The site on this DsrE family protein, from an unclassified Holdemania, offers a binder little greasy surface to bury. It is a patch of helix, loop and strand dominated by acidic, basic and amide side chains, so a partner must compete with water for polar groups while finding a close fit. The binder here is a 125-residue nanobody. All structures and binding effects below are computed predictions, and none is an experimental measurement.

Target sequence, possibly one domain of the protein: MKVIYHVDAMEAWAMALGNVRNMLDWLQHNQKDYEIEVLANGPAVRGYLPGILSDSLYVIMAQAKAEGVVFAACHNALRAQALDPKDLIEKTLVVPVGVIELAQKQQAGFAYIKP

Starting nanobody: EVQLLESGGGLVQPGGSLRLSCAASGRTSDDYYIGWFRQAPGKGREFVATINTVTGRTYYGDSVKGRFTISRDNSKNTAYLQMNSLRAEDTAVYYCAAKDPRSGIFRSAEYYQYWGQGTQVTVSS

The predicted pose of the binder on its target:
Amino acid sequence: MKVIYHVDAMEAWAMALGNVRNMLDWLQHNQKDYEIEVLANGPAVRGYLPGILSDSLYVIMAQAKAEGVVFAACHNALRAQALDPKDLIEKTLVVPVGVIELAQKQQAGFAYIKP
Amino acid sequence: EVQLLESGGGLVQPGGSLRLSCAASGRTSDDYYIGWFRQAPGKGREFVATINTVTGRTYYGDSVKGRFTISRDNSKNTAYLQMNSLRAEDTAVYYCAAKDPRSGIFRSAEYYQYWGQGTQVTVSS
Repeated sequence: MKVIYHVDAMEAWAMALGNVRNMLDWLQHNQKDYEIEVLANGPAVRGYLPGILSDSLYVIMAQAKAEGVVFAACHNALRAQALDPKDLIEKTLVVPVGVIELAQKQQAGFAYIKP
Repeated sequence: EVQLLESGGGLVQPGGSLRLSCAASGRTSDDYYIGWFRQAPGKGREFVATINTVTGRTYYGDSVKGRFTISRDNSKNTAYLQMNSLRAEDTAVYYCAAKDPRSGIFRSAEYYQYWGQGTQVTVSS
């Protein structure tokens, strides 16, 4: 199963992370291989800063990273938010252009989900 | 650089049990998958089982589900494969393998970066 989640608003992080956790639980129960990415652009890239989301959401994110979920930020969005990639939480992938990442993943057979 | 050392292979009668061990040494991250593939003569490598070292999530090949159990002891950087109800078709060289947690692709050997030397398991009367 190949899936890319698109998060473009800060208020969507809770649902996105809950959906990722539920998807991982289903995949383990069904013993399925997967590739899962969460791409943030727009203001949602701020969710990758320490202390911005609740502690419970960062726990879900850390567990998802340990299970092989890729968390990515659009570099153009970081610049628009006046953020330095060095200030992001650990194991955050920075991609040059978020919409290109979304388009290329979909062309590679990833299902697109916008919570 | 990770080095994997398997042990516990041998000769066992049908219906018997064996426990394989795989000790990881060298540079290790805290989060990775460790498990086993097996190769019978004239066949490709078959996925047996894998476990995530942080979350404890497990994945099993269809042919071993319900008979084999993978576990880990993180204090020893060691994974264990308990093999019960062994059958002649379980005869193979068993390879310990480890992968980075960059994807959830578990069944394909090409996604595993580190490999042990293999240990022979023979199920025969």

Numbering is sequential along each chain and follows no antibody scheme. In the starting model, the binder's CDR1 and CDR2 meet the target's helices around Q28, A66 and E67, while CDR3 runs along target residues D33 to E35. Each design makes one swap in the incumbent, the best design so far, and is compared with it.

## Design 1: Y33I

Binder Y33, in CDR1, hydrogen-bonds to target E67, including its backbone. With isoleucine there, the modelled interface is essentially unchanged, and the starting nanobody remains the incumbent. I33 makes no lasting contact with the target, and binder T55 takes over from V54 against target A66. The tyrosine's bonds appear dispensable, or else small adjustments nearby offset their loss.

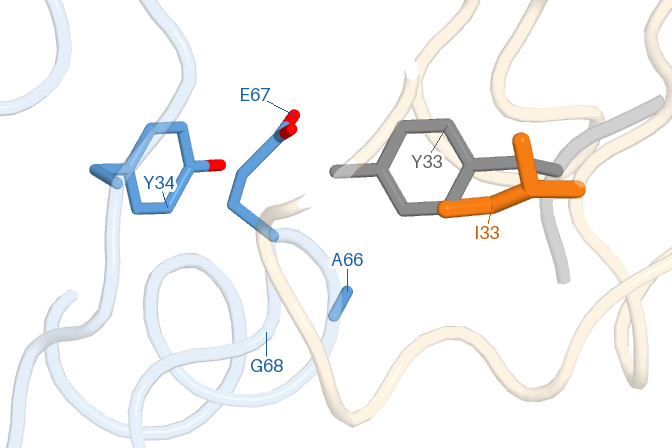
Y33I beside target Y34, A66, E67 and G68, with the old side chain gray, the new one orange and target residues blue, as in all close-ups. Here and below, any dashes link polar atoms that lie close in one sampled model; some don't hold up in repeat predictions, and the text doesn't count them.

## Design 2: R107S

In CDR3, binder R107 lies against target D33, forms a salt bridge with it and hydrogen-bonds to the backbone of target Q31. The modelled interface improves with serine, making this design the incumbent. S107 hydrogen-bonds to D33 through both side chain and backbone, and binder F106 gains contact with target K32 and D33. A short side chain probably lets the loop settle closer, which may be worth more than an exposed salt bridge.

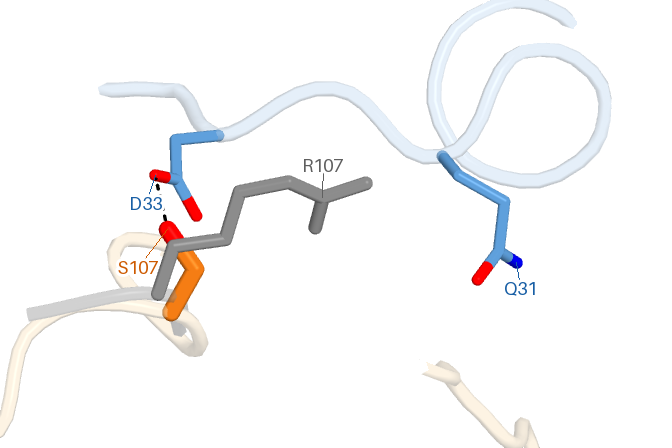
R107S with target Q31 and D33.

## Design 3: F106I

The ring of binder F106, in CDR3, rests on target Q31, K32 and D33, and its backbone hydrogen-bonds to D33. Isoleucine makes the modelled interface deteriorate, so the incumbent stands. Only the backbone bond survives at this position, and binder Y59 also loses touch with target Q28 and Q31. A short, branched side chain seems unable to cover the loop as a flat ring does.

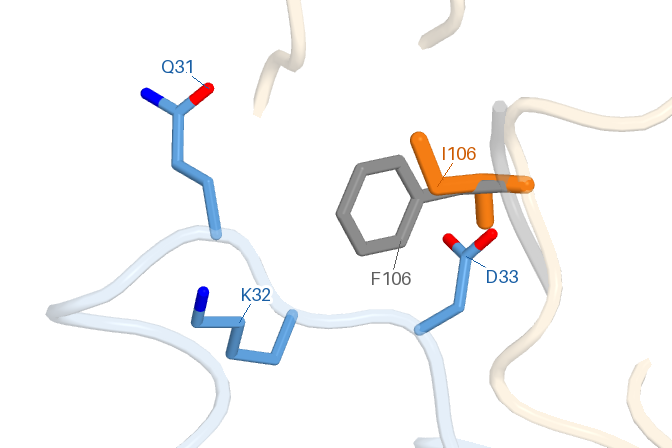
F106I with target Q31, K32 and D33.

## Design 4: Y59E

Binder Y59, in CDR2, lies across target Q28 and Q31. The modelled interface deteriorates sharply with glutamate, and the swap is dropped. E59 reaches only Q31, while binder R57 loses its salt bridge to target D25 and its close fit against E67. Trading a broad ring for a carboxylate likely costs contact area and brings negative charge toward an already acidic surface.

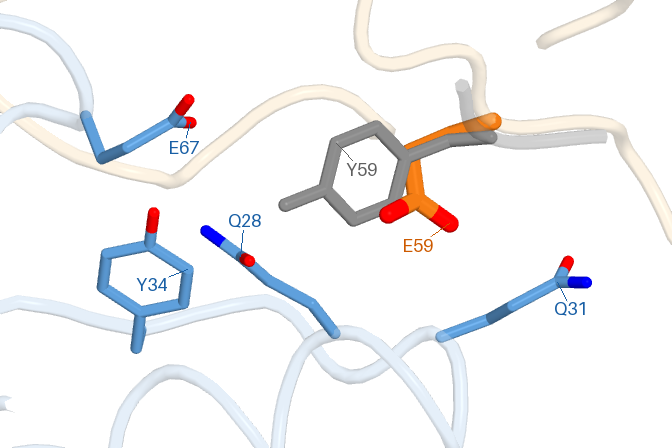
Y59E with target Q28, Q31, Y34 and E67.

## Design 5: G104L

Binder G104, in CDR3, forms a backbone-to-backbone hydrogen bond with target Y34, a strand residue. Leucine brings a large deterioration in the modelled interface and is not kept. The variant has no reliable predicted placement, so its contacts cannot be read. Backbone pairing requires a close approach, and a bulky side chain may obstruct it.

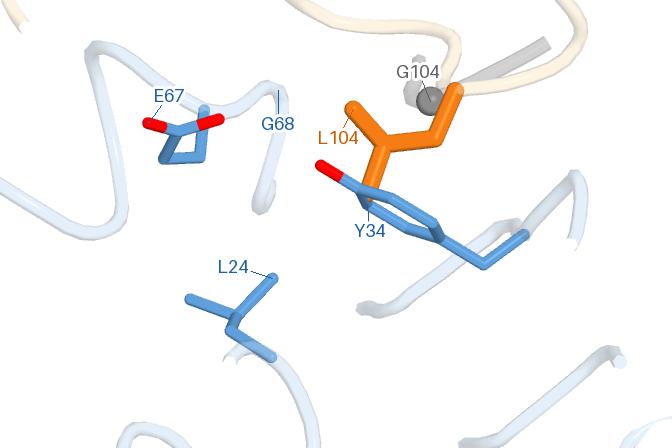
G104L laid onto the earlier design's pose, with target L24, Y34, E67 and G68.

## Design 6: F106W

This swap enlarges the ring of binder F106, which covers target Q31, K32 and D33. The modelled interface holds level, and the incumbent keeps its place. W106 preserves those contacts and the backbone bond to D33, and adds a hydrogen bond to the backbone of target K32. Either aromatic ring seems to serve, with no evident return on the extra bond.

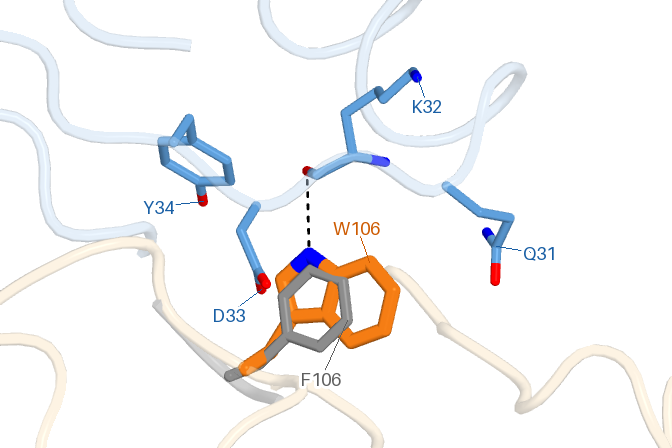
F106W with target Q31, K32, D33 and Y34.

## Design 7: G104N

Asparagine replaces binder G104, the backbone partner of target Y34. The modelled interface deteriorates severely, leaving the incumbent in place. No dependable binding geometry emerges. Asparagine is polar and often adopts backbone angles typical of glycine, so the result suggests that size matters here.

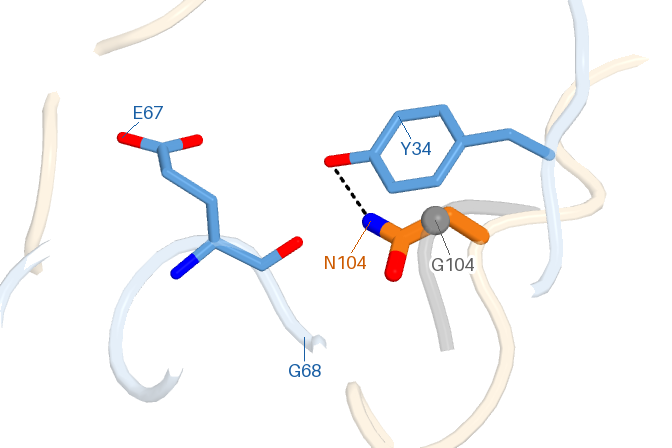
G104N with target Y34, E67 and G68.

## Design 8: G104P

Proline puts a rigid ring at binder G104, where the main chain bonds to target Y34. A large deterioration of the modelled interface follows, and glycine stays. The position of the nanobody is again uncertain. Proline adds bulk, restricts the backbone and lacks an amide hydrogen, any of which could disrupt pairing with a strand.

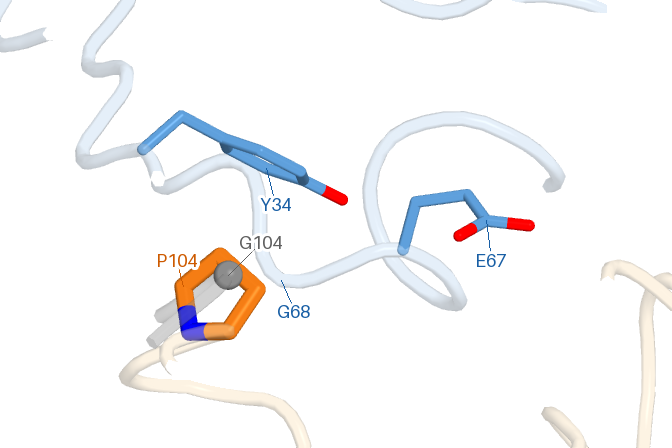
G104P with target Y34, E67 and G68.

## Design 9: T55N

Binder T55, in CDR2, both hydrogen-bonds to target E67 and sits snugly against it. With asparagine, the modelled interface deteriorates, and threonine is retained. N55 keeps the hydrogen bond but loses the snug fit, and binder R57 loses its own close contact with E67 and its salt bridge to target D25. Threonine's compact, branched shape probably contributes something that hydrogen bonding alone cannot replace.

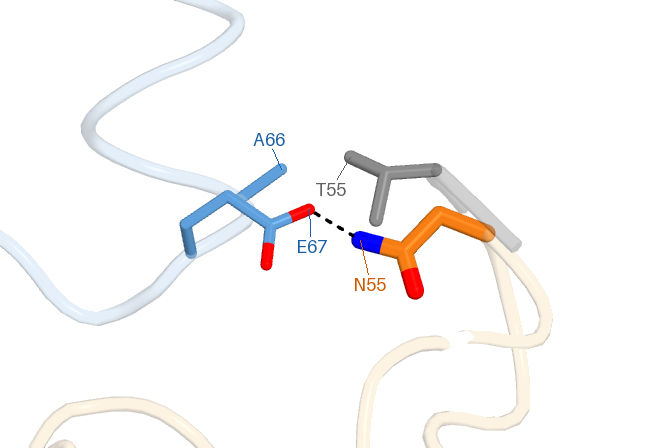
T55N with target A66 and E67.

## Design 10: F106D

Aspartate takes the place of the binder F106 ring over target Q31, K32 and D33. The modelled interface deteriorates steeply, and the design is set aside. The model cannot place this variant with confidence. Losing the ring while putting a negative charge beside target D33 is a plausible double penalty.

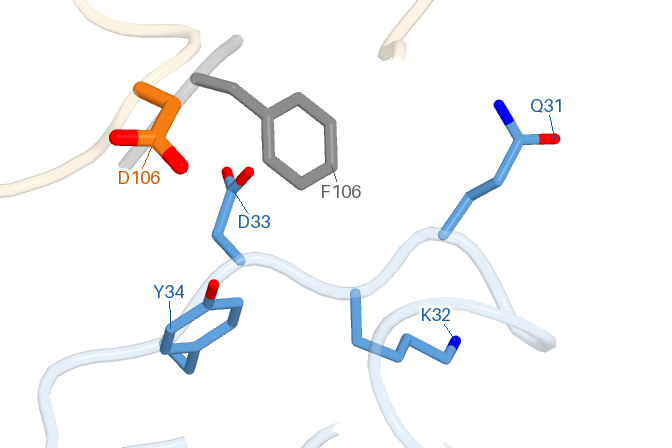
F106D with target Q31, K32, D33 and Y34.

## Design 11: F106Q

Here binder F106, lying along target Q31 to D33, becomes a neutral, flexible glutamine. The incumbent stays, because the modelled interface deteriorates. Q106 holds the backbone bond to D33 but loses the ring's contacts. Together with the isoleucine and tryptophan results, this points to aromatic shape as the useful property.

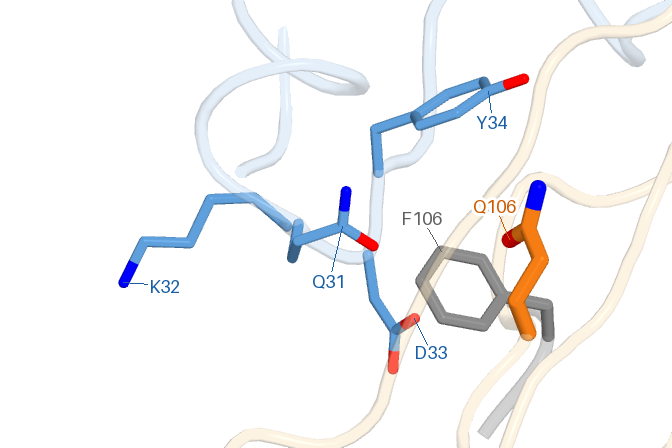
F106Q with target Q31, K32, D33 and Y34.

## Design 12: G104W

The largest side chain replaces binder G104 at its backbone contact with target Y34. The modelled interface deteriorates heavily, and the swap is discarded. No trustworthy arrangement of the complex is found, consistent with too little room for an indole ring.

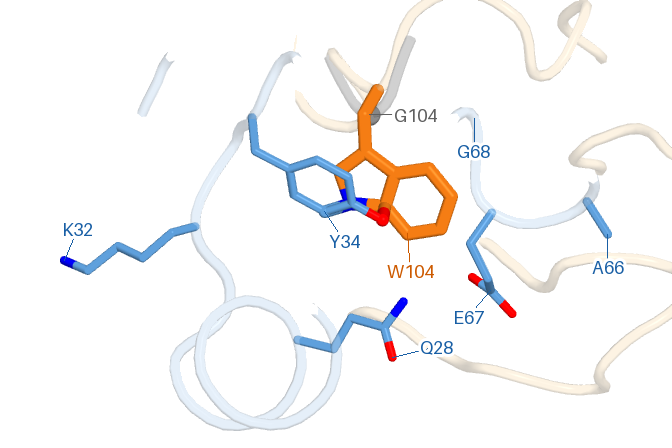
G104W with target Q28, K32, Y34, A66, E67 and G68.

## Design 13: G104S

Serine adds a small hydroxyl-bearing side chain to binder G104, opposite target Y34. The modelled interface deteriorates, though less than with the other replacements so far at this position, and the incumbent stands. S104 keeps the backbone pairing, touches Y34 and adds hydrogen bonds to target Y34 and the E67 backbone. However, binder Y33 loses its bond to that backbone, V54 leaves target A66, and R57 loses its salt bridge to target D25. Even a small side chain seems to fit only at its neighbours' expense.

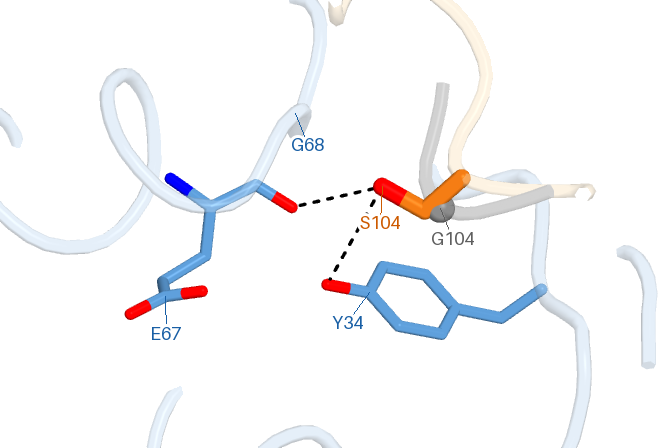
G104S with target Y34, E67 and G68.

## Design 14: G104E

Glutamate introduces length and charge at binder G104, whose only contact is the backbone bond to target Y34. The result is a large deterioration in the modelled interface, so glycine is kept. The binding mode is too uncertain to interpret. Crowding is the likely cause, perhaps compounded by repulsion from target E67.

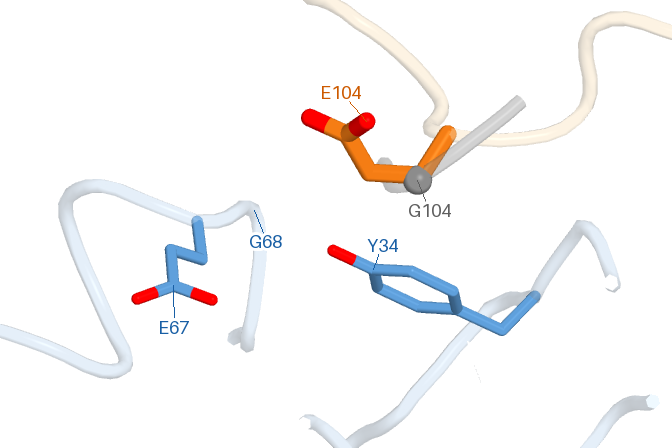
G104E with target Y34, E67 and G68.

## Design 15: D100E

Binder D100, in CDR3, has no persistent contact with the target. Lengthening it to glutamate improves the modelled interface, and the new incumbent carries D100E/R107S. E100 also stays clear of the target, but binder Y33 gains contact with target E67, and binder R57 with target L24 and D25. An indirect effect on loop shape is possible, although the contacts do not establish a cause.

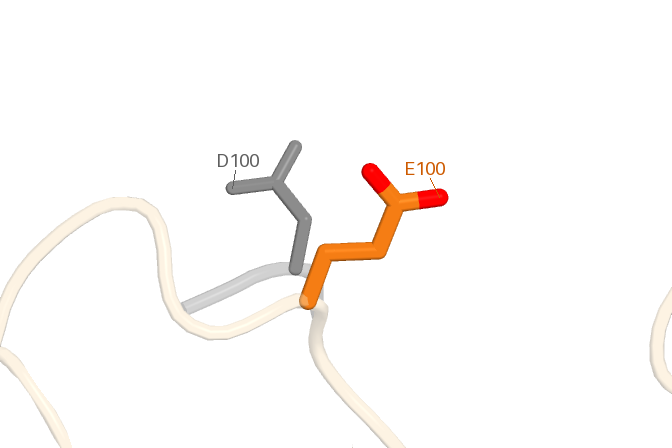
D100E, with no target residue close enough to be drawn.

## Design 16: P101I

Binder P101, in CDR3, rests against target A66. The modelled interface improves with isoleucine, which joins D100E/R107S in the incumbent. I101 only grazes target K65, A66, E67 and G68. Binder T55 gains contact with A66 and a hydrogen bond to E67, while binder Y33 gives up contacts with target Y34 and E67. Removing proline's constraint may let the loops reseat, since the new side chain's own contacts explain little.

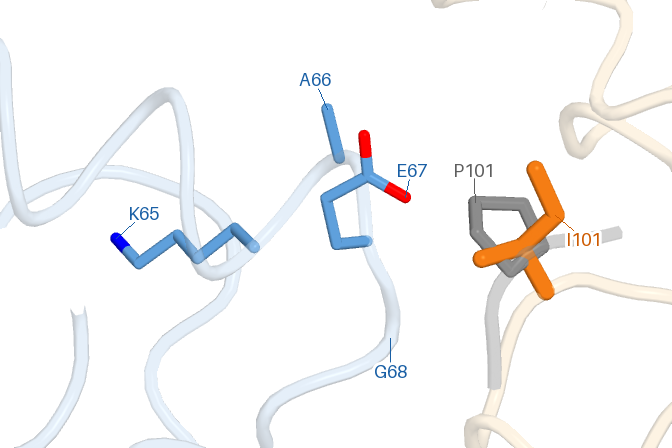
P101I with target K65, A66, E67 and G68.

## Design 17: G104L

Leucine is now tested at binder G104 in the D100E/P101I/R107S background, where the glycine still pairs with target Y34. The modelled interface deteriorates sharply, and the incumbent is unchanged. This time the contacts are readable: L104 presses against target Y34 and G68, but the backbone bonds from binder positions 104 and 105 to Y34 are gone. Binder F106 also loses target Q31. The side chain appears to wedge the loop away from the strand.

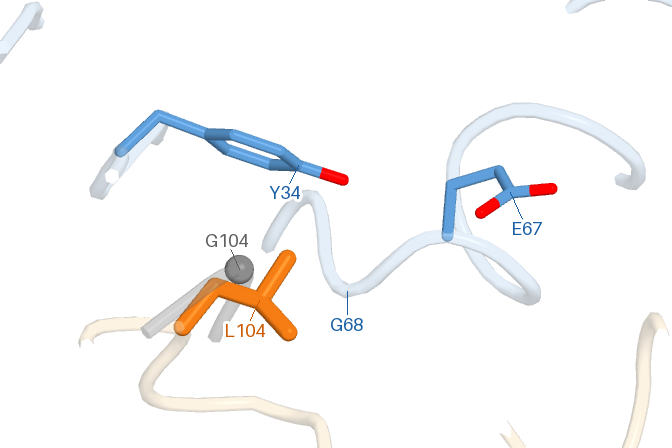
G104L with target Y34, E67 and G68.

## Design 18: S107R

This swap restores the original arginine at binder S107, which hydrogen-bonds to target D33 through side chain and backbone. The modelled interface deteriorates, so serine stays. R107 touches D33, keeps the backbone bond to it and reaches the backbone of target Q31, but forms no salt bridge. Binder I105 loses its hold on target Y34, and F106 no longer lies against D33. This supports the inference that a long side chain here unsettles its neighbours.

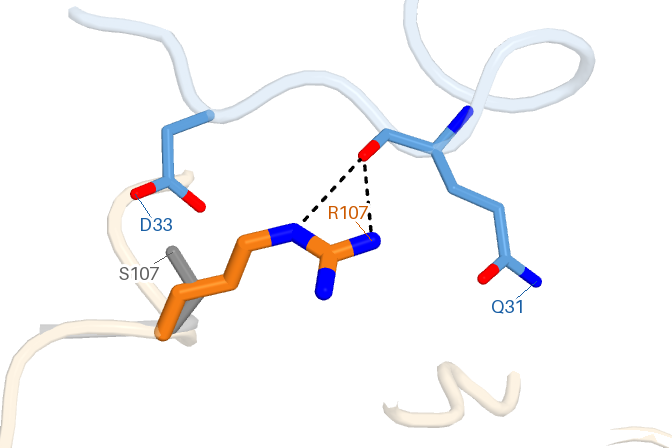
S107R with target Q31 and D33.

## The best design and what the site favors

The best design overall is design 16, carrying D100E/P101I/R107S. Its modelled interface is greatly improved over the start and is predicted with confidence.

Final nanobody: EVQLLESGGGLVQPGGSLRLSCAASGRTSDDYYIGWFRQAPGKGREFVATINTVTGRTYYGDSVKGRFTISRDNSKNTAYLQMNSLRAEDTAVYYCAAKEIRSGIFSSAEYYQYWGQGTQVTVSS

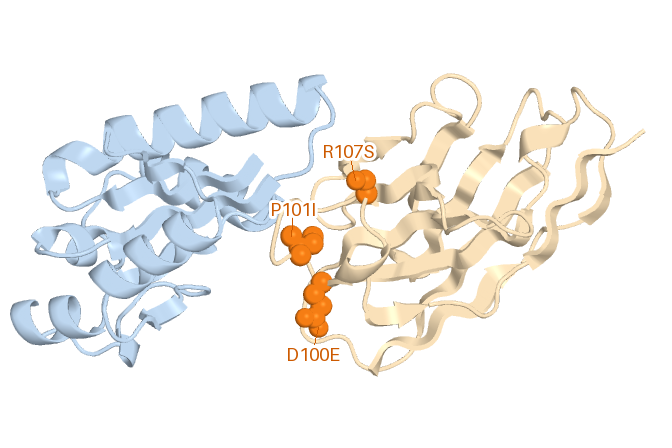
The whole final complex, with the target pale blue, the binder pale orange and side chains that differ from the start shown as orange spheres.

The predictions favor a CDR3 that lies close along the target's loop and strand. Binder G104 and I105 pair their backbones with target Y34, and position 104 does best with no side chain. Position 106 favors an aromatic ring, phenylalanine or tryptophan, over target Q31 to D33. At 107, a small serine bonded to target D33 is preferred to arginine. Glutamate at 100 and isoleucine at 101 help, apparently indirectly.

In CDR2, the models favor threonine at 55 against target A66 and E67, and tyrosine at 59 across target Q28 and Q31, though each faced only one alternative. Binder R57 forms a salt bridge with target E67, and binder D31 with target K91, while binder N52 and Y60 hydrogen-bond to target A66 and Q31 respectively. These positions are untested. Binder position 33 tolerates isoleucine in the starting background.

The predictions argue against any of the tested side chains at 104, non-aromatic residues at 106, acidic replacements for the rings at 59 and 106, and polar contacts gained at the cost of a close fit.